# Side-chain substitutions in a nanobody against human cytosolic 5'(3')-deoxyribonucleotidase

Target sequence: MARSVRVLVDMDGVLADFEAGLLRGFRRRFPEEPHVPLEQRRGFLAREQYRALRPDLADKVASVYEAPGFFLDLEPIPGALDAVREMNDLPDTQVFICTSPLLKYHHCVGEKYRWVEQHLGPQFVERIILTRDKTVVLGDLLIDDKDTVRGQEETPSWEHILFTCCHNRHLVLPPTRRRLLSWSDNWREILDSKRGAAQRE

Starting nanobody: EVQLVESGGGLVQAGGSLRLFCAASGFTSDTLFMAWLRQAPGKRREWVALILDDGSASYAKSVKDRFTISRDNAKNTVSLQMNSLKPEDTAIYFCAKLGLDGFIWRLSWGQGTQVTVSS

Here is the predicted structure of the unmutated complex.
Amino acid sequence: MARSVRVLVDMDGVLADFEAGLLRGFRRRFPEEPHVPLEQRRGFLAREQYRALRPDLADKVASVYEAPGFFLDLEPIPGALDAVREMNDLPDTQVFICTSPLLKYHHCVGEKYRWVEQHLGPQFVERIILTRDKTVVLGDLLIDDKDTVRGQEETPSWEHILFTCCHNRHLVLPPTRRRLLSWSDNWREILDSKRGAAQRE
Amino acid sequence: EVQLVESGGGLVQAGGSLRLFCAASGFTSDTLFMAWLRQAPGKRREWVALILDDGSASYAKSVKDRFTISRDNAKNTVSLQMNSLKPEDTAIYFCAKLGLDGFIWRLSWGQGTQVTVSS
């Protein structure tokens, strides 16, 4: 029985369905433009994939997720809300929502706070960690859909668990890295693997 | 440590006006926004008004055109002018500040001030 296991959970693509929201918004606002279906999404930055398709699409895609209301209206990822609540209710376990703001749209932060309060309640609002550098945040696990998470700290305290989504499904990870296929996957086993490591300290 | 102290709350008749103040002290850092939230008994906390570092403001639909948020950088304060008050505006009003602490933005809260609107 050791100290609490600290689980950092990304918001976009892990709790809130950024990719589906972006595609829906893009098709609604630019119905005559070519789009990238979810199953063809490759790479974390949708803007860069649209730029490669046709350069002028980059700003159009960005205008969708930079618009007021975009983040507030995102639907939850299937199973995410239940999993986060269940995980936080486990003994010796603390869940934090570790997310980054958009550079150019400060209003997205207010919408992210409102989204968490609406879907998870005020207790989880107190668990939000807003940062542009997740490597300096202390934790045992980081559940994040970005293929690599870089920052100032070369050896972050957490193990990155790749959360599977449309843009990273094709990635083959080396044996030393772990992946979570969905919120129906074995996240309890991943947490349990950290309880032994935490006790050795 | 950041300290936020709200003041200006009280009892007011419907249709009246009230101005809330919030003073921030403790440390100086980049402030992304300051905001007012409120919570009525048995209700969810709601975001009422938010003002960014560039002075742009946003409001909940329920208070738009009745409430005005403003900041005074010289005094390190934010205020909320509340006009045409309704009984449903009765709540504890909280000041909040999102400021940069190292590499992490931290949300700080005050203790709140009671606003009661009588019919």
């Amino acid at each position: 029985m050791a100290r609490s296991v600290r689980v950092l959970v990304d918001m976009d693509g892990v709790l809130a369905d950024f990719e589906a929201g972006l595609l829906r918004g893009f098709r609604r606002r630019f119905p005559e433009e070519p789009h990238v279906p979810l199953e063809q999404r490759r790479g974390f930055l949708a803007r860069e994939q649209y730029r490669a398709l046709r350069p002028d699409l980059a700003d159009k895609v960005a205008s969708v997720y930079e618009a007021p209301g975009f983040f507030l209206d995102l639907e939850p990822i299937p199973g995410a809300l239940d999993a986060v609540r269940e995980m936080n209710d486990l003994p010796d376990t603390q869940v934090f929502i570790c997310t980054s703001p958009l550079l150019k749209y400060h209003h997205c932060v207010g919408e992210k706070y409102r989204w968490v309060e609406q879907h998870l309640g005020p207790q989880f609002v107190e668990r939000i960690i807003l940062t542009r550098d997740k490597t300096v945040v202390l934790g045992d696990l980081l559940i994040d859909d970005k293929d690599t998470v870089r920052g100032q700290e070369e050896t972050p305290s957490w193990e990155h668990i790749l959360f599977t989504c449309c843009h990273n499904r094709h990635l083959v990870l080396p044996p030393t890295r772990r992946r979570l296929l969905s919120w129906s996957d074995n996240w309890r086993e991943i947490l349990d693997s950290k309880r032994g490591a935490a006790q050795r300290e | 440590e950041v300290q936020l102290v709200e003041s200006g709350g009280g009892l007011v008749q419907a249709g009246g006006s009230l101005r809330l103040f919030c003073a921030a002290s403790g440390f100086t850092s980049d402030t992304l926004f300051m905001a007012w939230l409120r919570q009525a008994p048995g209700k969810r906390r709601e975001w009422v008004a938010l003002i960014l570092d560039d002075g742009s403001a946003s409001y909940a639909k329920s208070v738009k055109d009745r409430f005005t948020i403003s900041r005074d950088n010289a005094k390190n304060t934010v205020s909320l002018q509340m006009n045409s008050l309704k009984p449903e505006d009765t709540a504890i009003y909280f000041c909040a500040k999102l400021g940069l602490d190292g590499f992490i933005w931290r949300l700080s809260w005050g203790q709140g001030t009671q606003v009661t609107v009588s019919s």

The site on this nucleotide-dephosphorylating enzyme comprises a helix bearing Val109, Tyr113 and Glu117, the preceding loop at His106, and a strand from Ile129 to Thr131. The starting binder meets the helix and loop through CDR1, CDR2 and its framework, while CDR3 spans the strand and target Tyr113. Residues are numbered sequentially along each chain, not by an antibody scheme. All structures and binding effects described here come from computation rather than measurement.

## 1. I104S

I104S is predicted to weaken binding. In CDR3, binder Ile104 rests against target Ile129, whereas the serine mutant cannot be placed reliably on the target. A small polar side chain probably makes a poor partner for this hydrophobic part of the strand. The starting design remains the current lead.

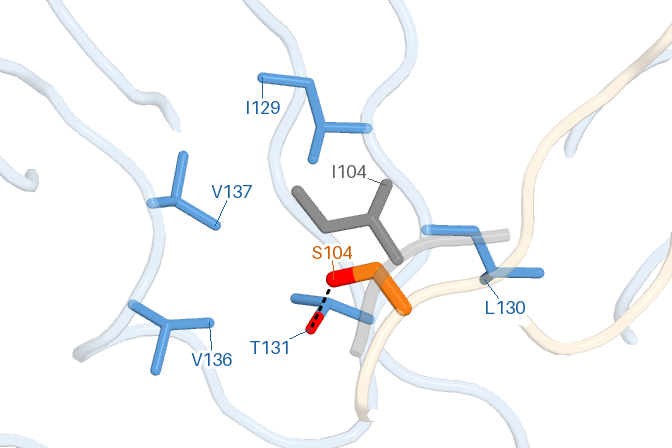
I104S near target Ile129, Leu130 and Thr131, with the old side chain gray, the new one orange and target residues blue. Dashes in these pictures mark polar contacts in a single prediction; the text counts only contacts that most of the models share.

## 2. F103I

Computed binding goes up with F103I, which becomes the current lead. Isoleucine preserves this CDR3 position's backbone hydrogen bond to target Thr131 and its packing against Val136, but gives up the contact with Gln152. The compact, branched side chain may fit beside the strand more easily than a ring.

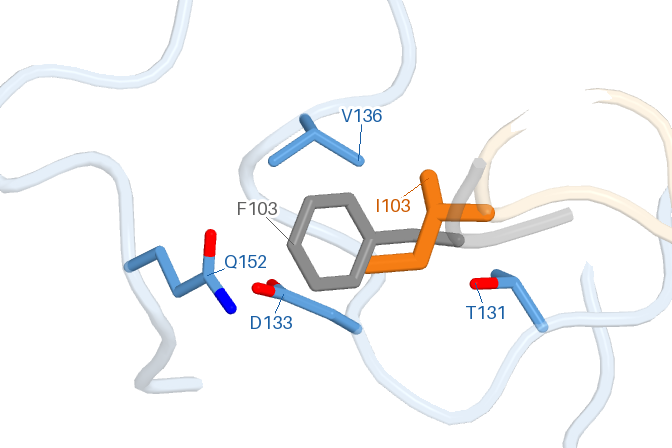
F103I beside target Thr131, Val136 and Gln152.

## 3. W105Y

The W105Y mutant is predicted to bind slightly better and is carried forward. Binder Trp105 in CDR3 touches target Pro101, Leu130 and Thr131. Of these, tyrosine retains Leu130, with both packing and the hydrogen bond between backbones, suggesting that the larger indole is dispensable.

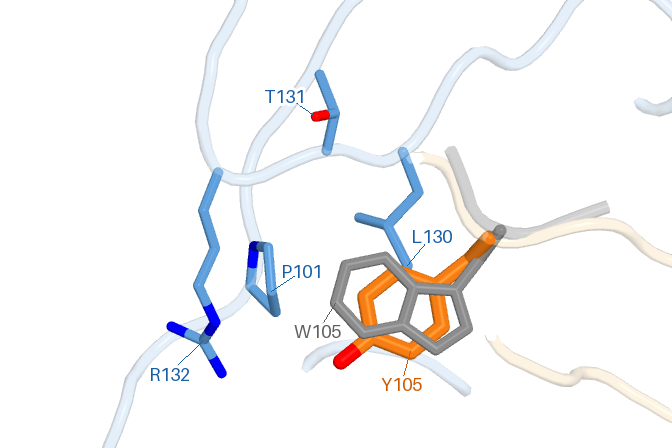
W105Y among target Pro101, Leu130, Thr131 and Arg132.

## 4. L52N+G99S

Together, L52N+G99S are predicted to strengthen binding greatly, and both enter the current lead. In CDR2, Leu52 lies against target His107, while Asn52 lies against His106. Position 99 in CDR3 has no persistent target contact as either glycine or serine. An amide may suit the polar histidine surface, and serine may restrain the loop, but neither substitution can be credited separately.

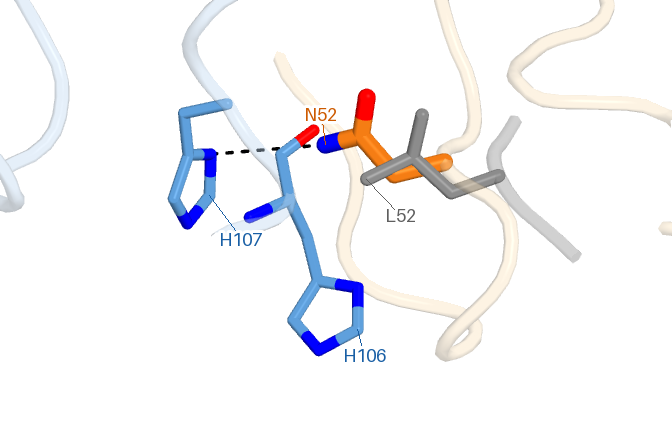
L52N next to target His106 and His107.

## 5. N52L+D53P

N52L+D53P is predicted to bind worse and is not retained. Leu52 touches target His106 and His107, but Pro53 loses the aspartate's hydrogen bond to His106. Binder contacts with target Gly110 and Arg132 also disappear, while others form with His107 and Glu126. The restored leucine, the missing hydrogen bond or proline's constraint on CDR2 could each contribute.

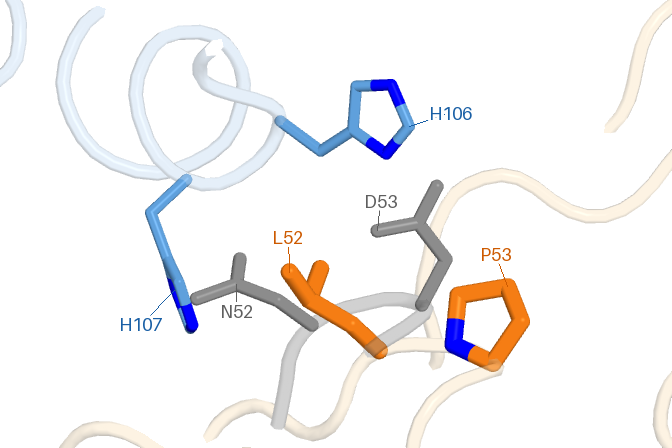
N52L+D53P alongside target His106 and His107.

## 6. I104L

I104L is predicted to be tolerated, with essentially unchanged binding, so the current lead keeps Ile104. Leucine maintains the contact with target Ile129 and adds Thr131, and the binder also gains contacts with target Pro122 and His107. Taken with I104S, this suggests that hydrophobic bulk matters more here than the position of the branch.

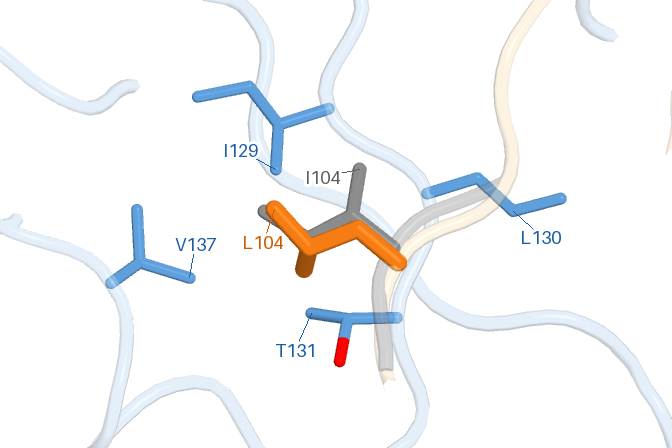
I104L against target Ile129 and Thr131.

## 7. L107Y

Computed binding goes down sharply with L107Y, and the lead is unchanged. Like Leu107 in CDR3, tyrosine meets target Tyr113, but it also reaches Val125. Binder Arg45 switches its salt bridge from target Glu117 to Glu126, and binder Trp47 and Ile104 lose their respective contacts with Tyr113 and Ile129. The larger side chain appears to shift the surrounding interface.

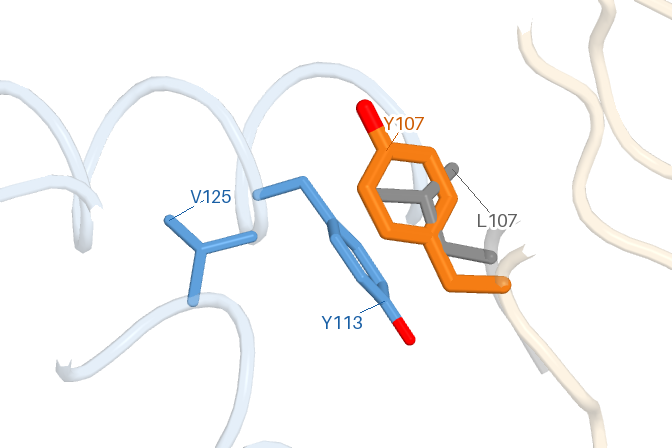
L107Y with target Tyr113 and Val125.

## 8. L98M

L98M is predicted to be severely damaging and is discarded. Binder Leu98 in CDR3 sits against target Tyr113, whereas the mutant has no dependable binding geometry. Methionine is also hydrophobic, so leucine's shorter, branched shape may be what counts, although there are no reliable new contacts to confirm this.

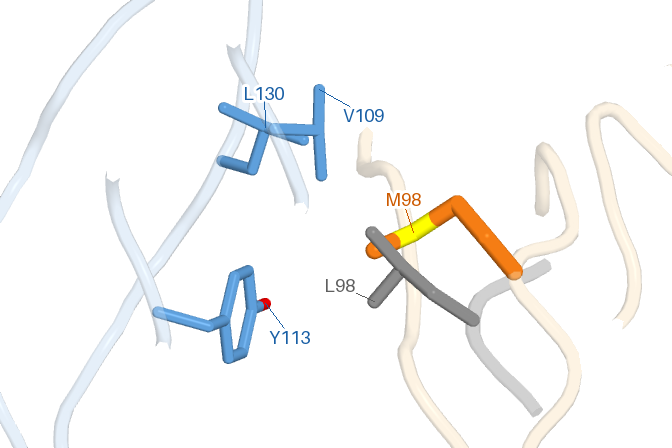
L98M near target Val109, Tyr113 and Leu130.

## 9. F33E+L107N

The F33E+L107N mutant is predicted to bind far worse, and neither substitution is kept. In the current lead, Phe33 of CDR1 covers target Val109, Gly110 and Tyr113, and binder Leu107 also meets Tyr113. No well-defined complex emerges for the mutant. Burying a carboxylate and an amide against this largely nonpolar face is probably costly, though their effects cannot be separated.

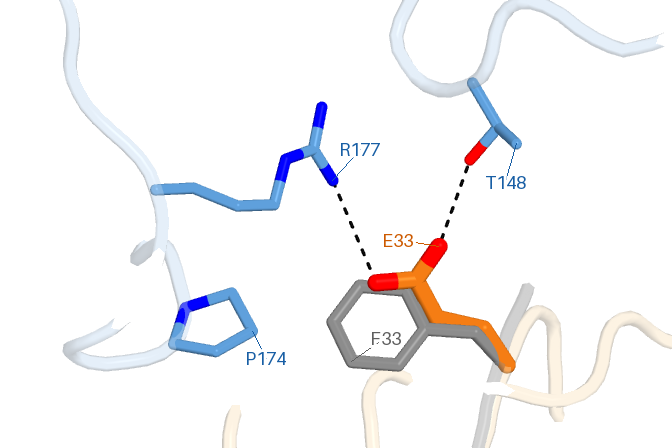
F33E with the old binder overlaid on the new pose, near target Thr148, Pro174 and Arg177.

## 10. L32Y+D54L

L32Y+D54L is predicted to weaken binding greatly, leaving the lead as it is. Position 32 in CDR1 moves from target Val109 to target Tyr105, while Leu54 in CDR2 touches His106 as aspartate does. Binder Ile104 loses target Ile129, although CDR3 gains other contacts. Either the ring's bulk or the loss of charge beside the histidine could be responsible.

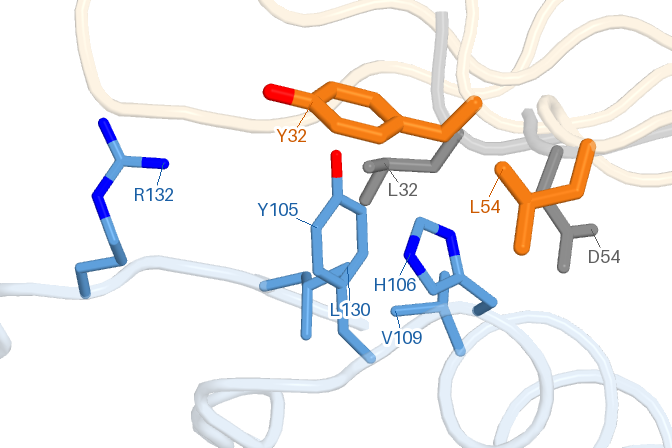
L32Y+D54L around target Tyr105, His106 and Val109.

## 11. L107F

With L107F, computed binding goes down steeply, so Leu107 stays. Phenylalanine keeps target Tyr113 and reaches Val125. Binder Leu98 gains target Val109, but binder Tyr105 loses its hydrogen bond to Arg132. The similar result with L107Y points to the bulky ring as the likely problem, rather than tyrosine's hydroxyl.

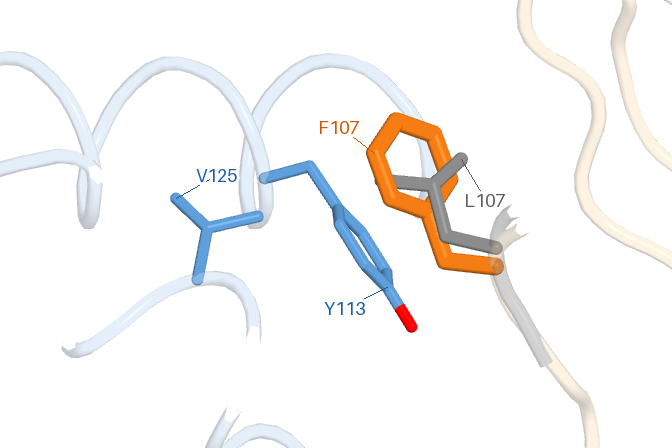
L107F beside target Tyr113 and Val125.

## 12. D53T

D53T is predicted to be highly damaging and is not adopted. Binder Asp53 hydrogen-bonds to target His106, which threonine only grazes. Contacts elsewhere with target Tyr113, Gly110 and Arg132 are lost, despite a new hydrogen bond from binder Ser56 to His107. The aspartate therefore seems to help position the wider interface.

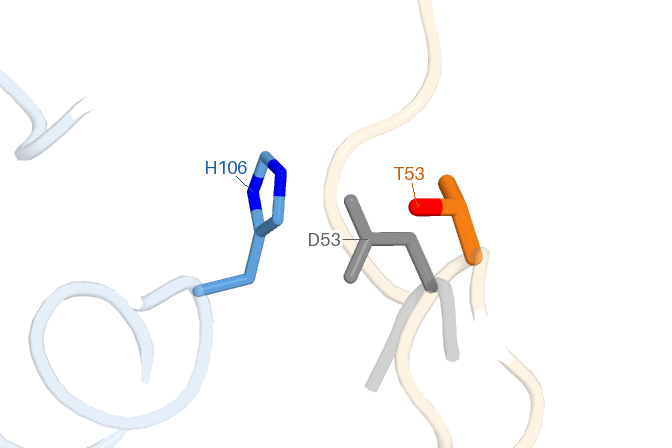
D53T next to target His106.

## 13. F33T+S58G

F33T+S58G is predicted to bind much worse than the current lead and is set aside. It removes binder Phe33's broad coverage of the helix and the Ser58 side chain, which only brushes target Arg114. The mutant's placement is uncertain. Loss of the ring is the likelier cause, but added flexibility in CDR2 may contribute.

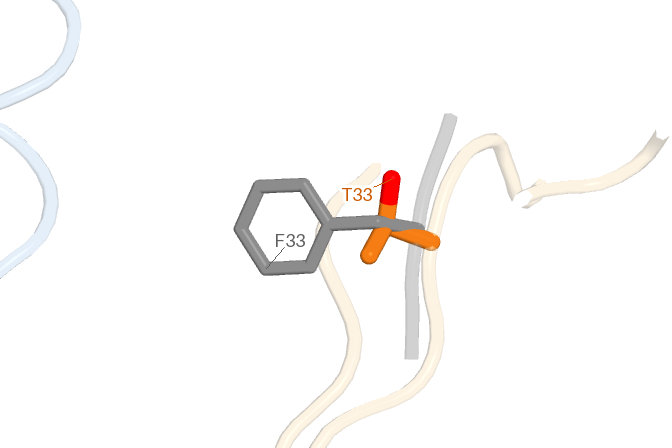
F33T with the old binder superimposed on the new pose.

## 14. F33L

F33L alone is predicted to weaken binding severely, and Phe33 is retained. Leucine holds target Val109 but no longer reaches Gly110 or Tyr113. Other contacts rearrange, with binder Arg45 losing its salt bridge to Glu117 and binder Ile103 leaving Val136. Hydrophobicity alone appears insufficient without the ring's broad, flat surface.

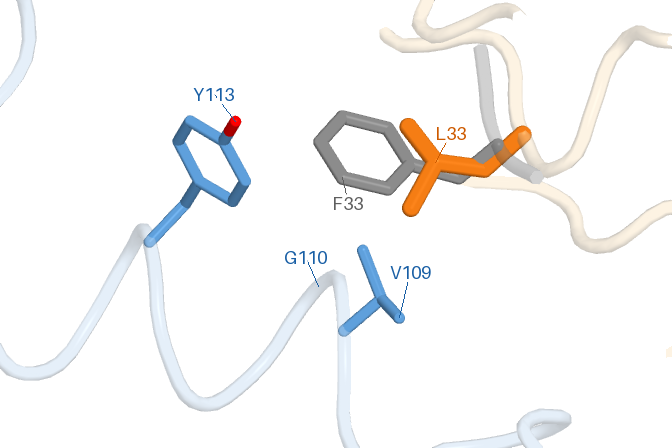
F33L facing target Val109, Gly110 and Tyr113.

## 15. N52K

Computed binding goes down substantially with N52K, so the lead keeps Asn52. Asparagine nestles against target His106, whereas the lysine mutant yields no trustworthy arrangement of the two proteins. A long, positively charged side chain may be hard to accommodate beside the histidines.

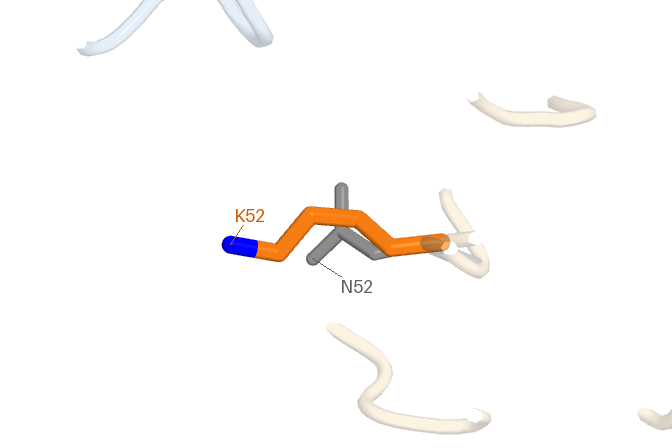
N52K with the old binder laid over the new pose.

## The resulting design and its interface

The best design carries L52N+G99S+F103I+W105Y. It is predicted to bind far better than the starting nanobody, through a confidently modelled interface.

Final nanobody: EVQLVESGGGLVQAGGSLRLFCAASGFTSDTLFMAWLRQAPGKRREWVALINDDGSASYAKSVKDRFTISRDNAKNTVSLQMNSLKPEDTAIYFCAKLSLDGIIYRLSWGQGTQVTVSS

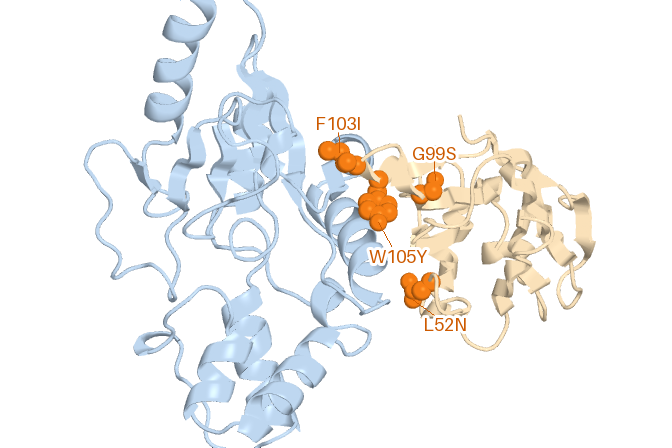
The final complex, with the target pale blue, the binder pale orange and side chains that differ from the start as orange spheres.

Against the target helix, the predictions favor closely fitted hydrophobic residues: binder Phe33 across Val109, Gly110 and Tyr113, and Leu98 and Leu107 against Tyr113. Framework Arg45 and Trp47 add polar contacts with target Glu117. Along the strand, they favor binder isoleucine at 103, isoleucine or leucine at 104 and, slightly, tyrosine at 105, with backbone hydrogen bonds to target Leu130 and Thr131.

Near target His106, the predictions favor short polar side chains in CDR2, namely the hydrogen-bonding Asp53 and also Asn52, whose gain is seen only together with Ser99. The binder changes they argue against are a smaller side chain at 33, lysine at 52, loss of aspartate at 53, methionine at 98, serine at 104 and an aromatic ring at 107.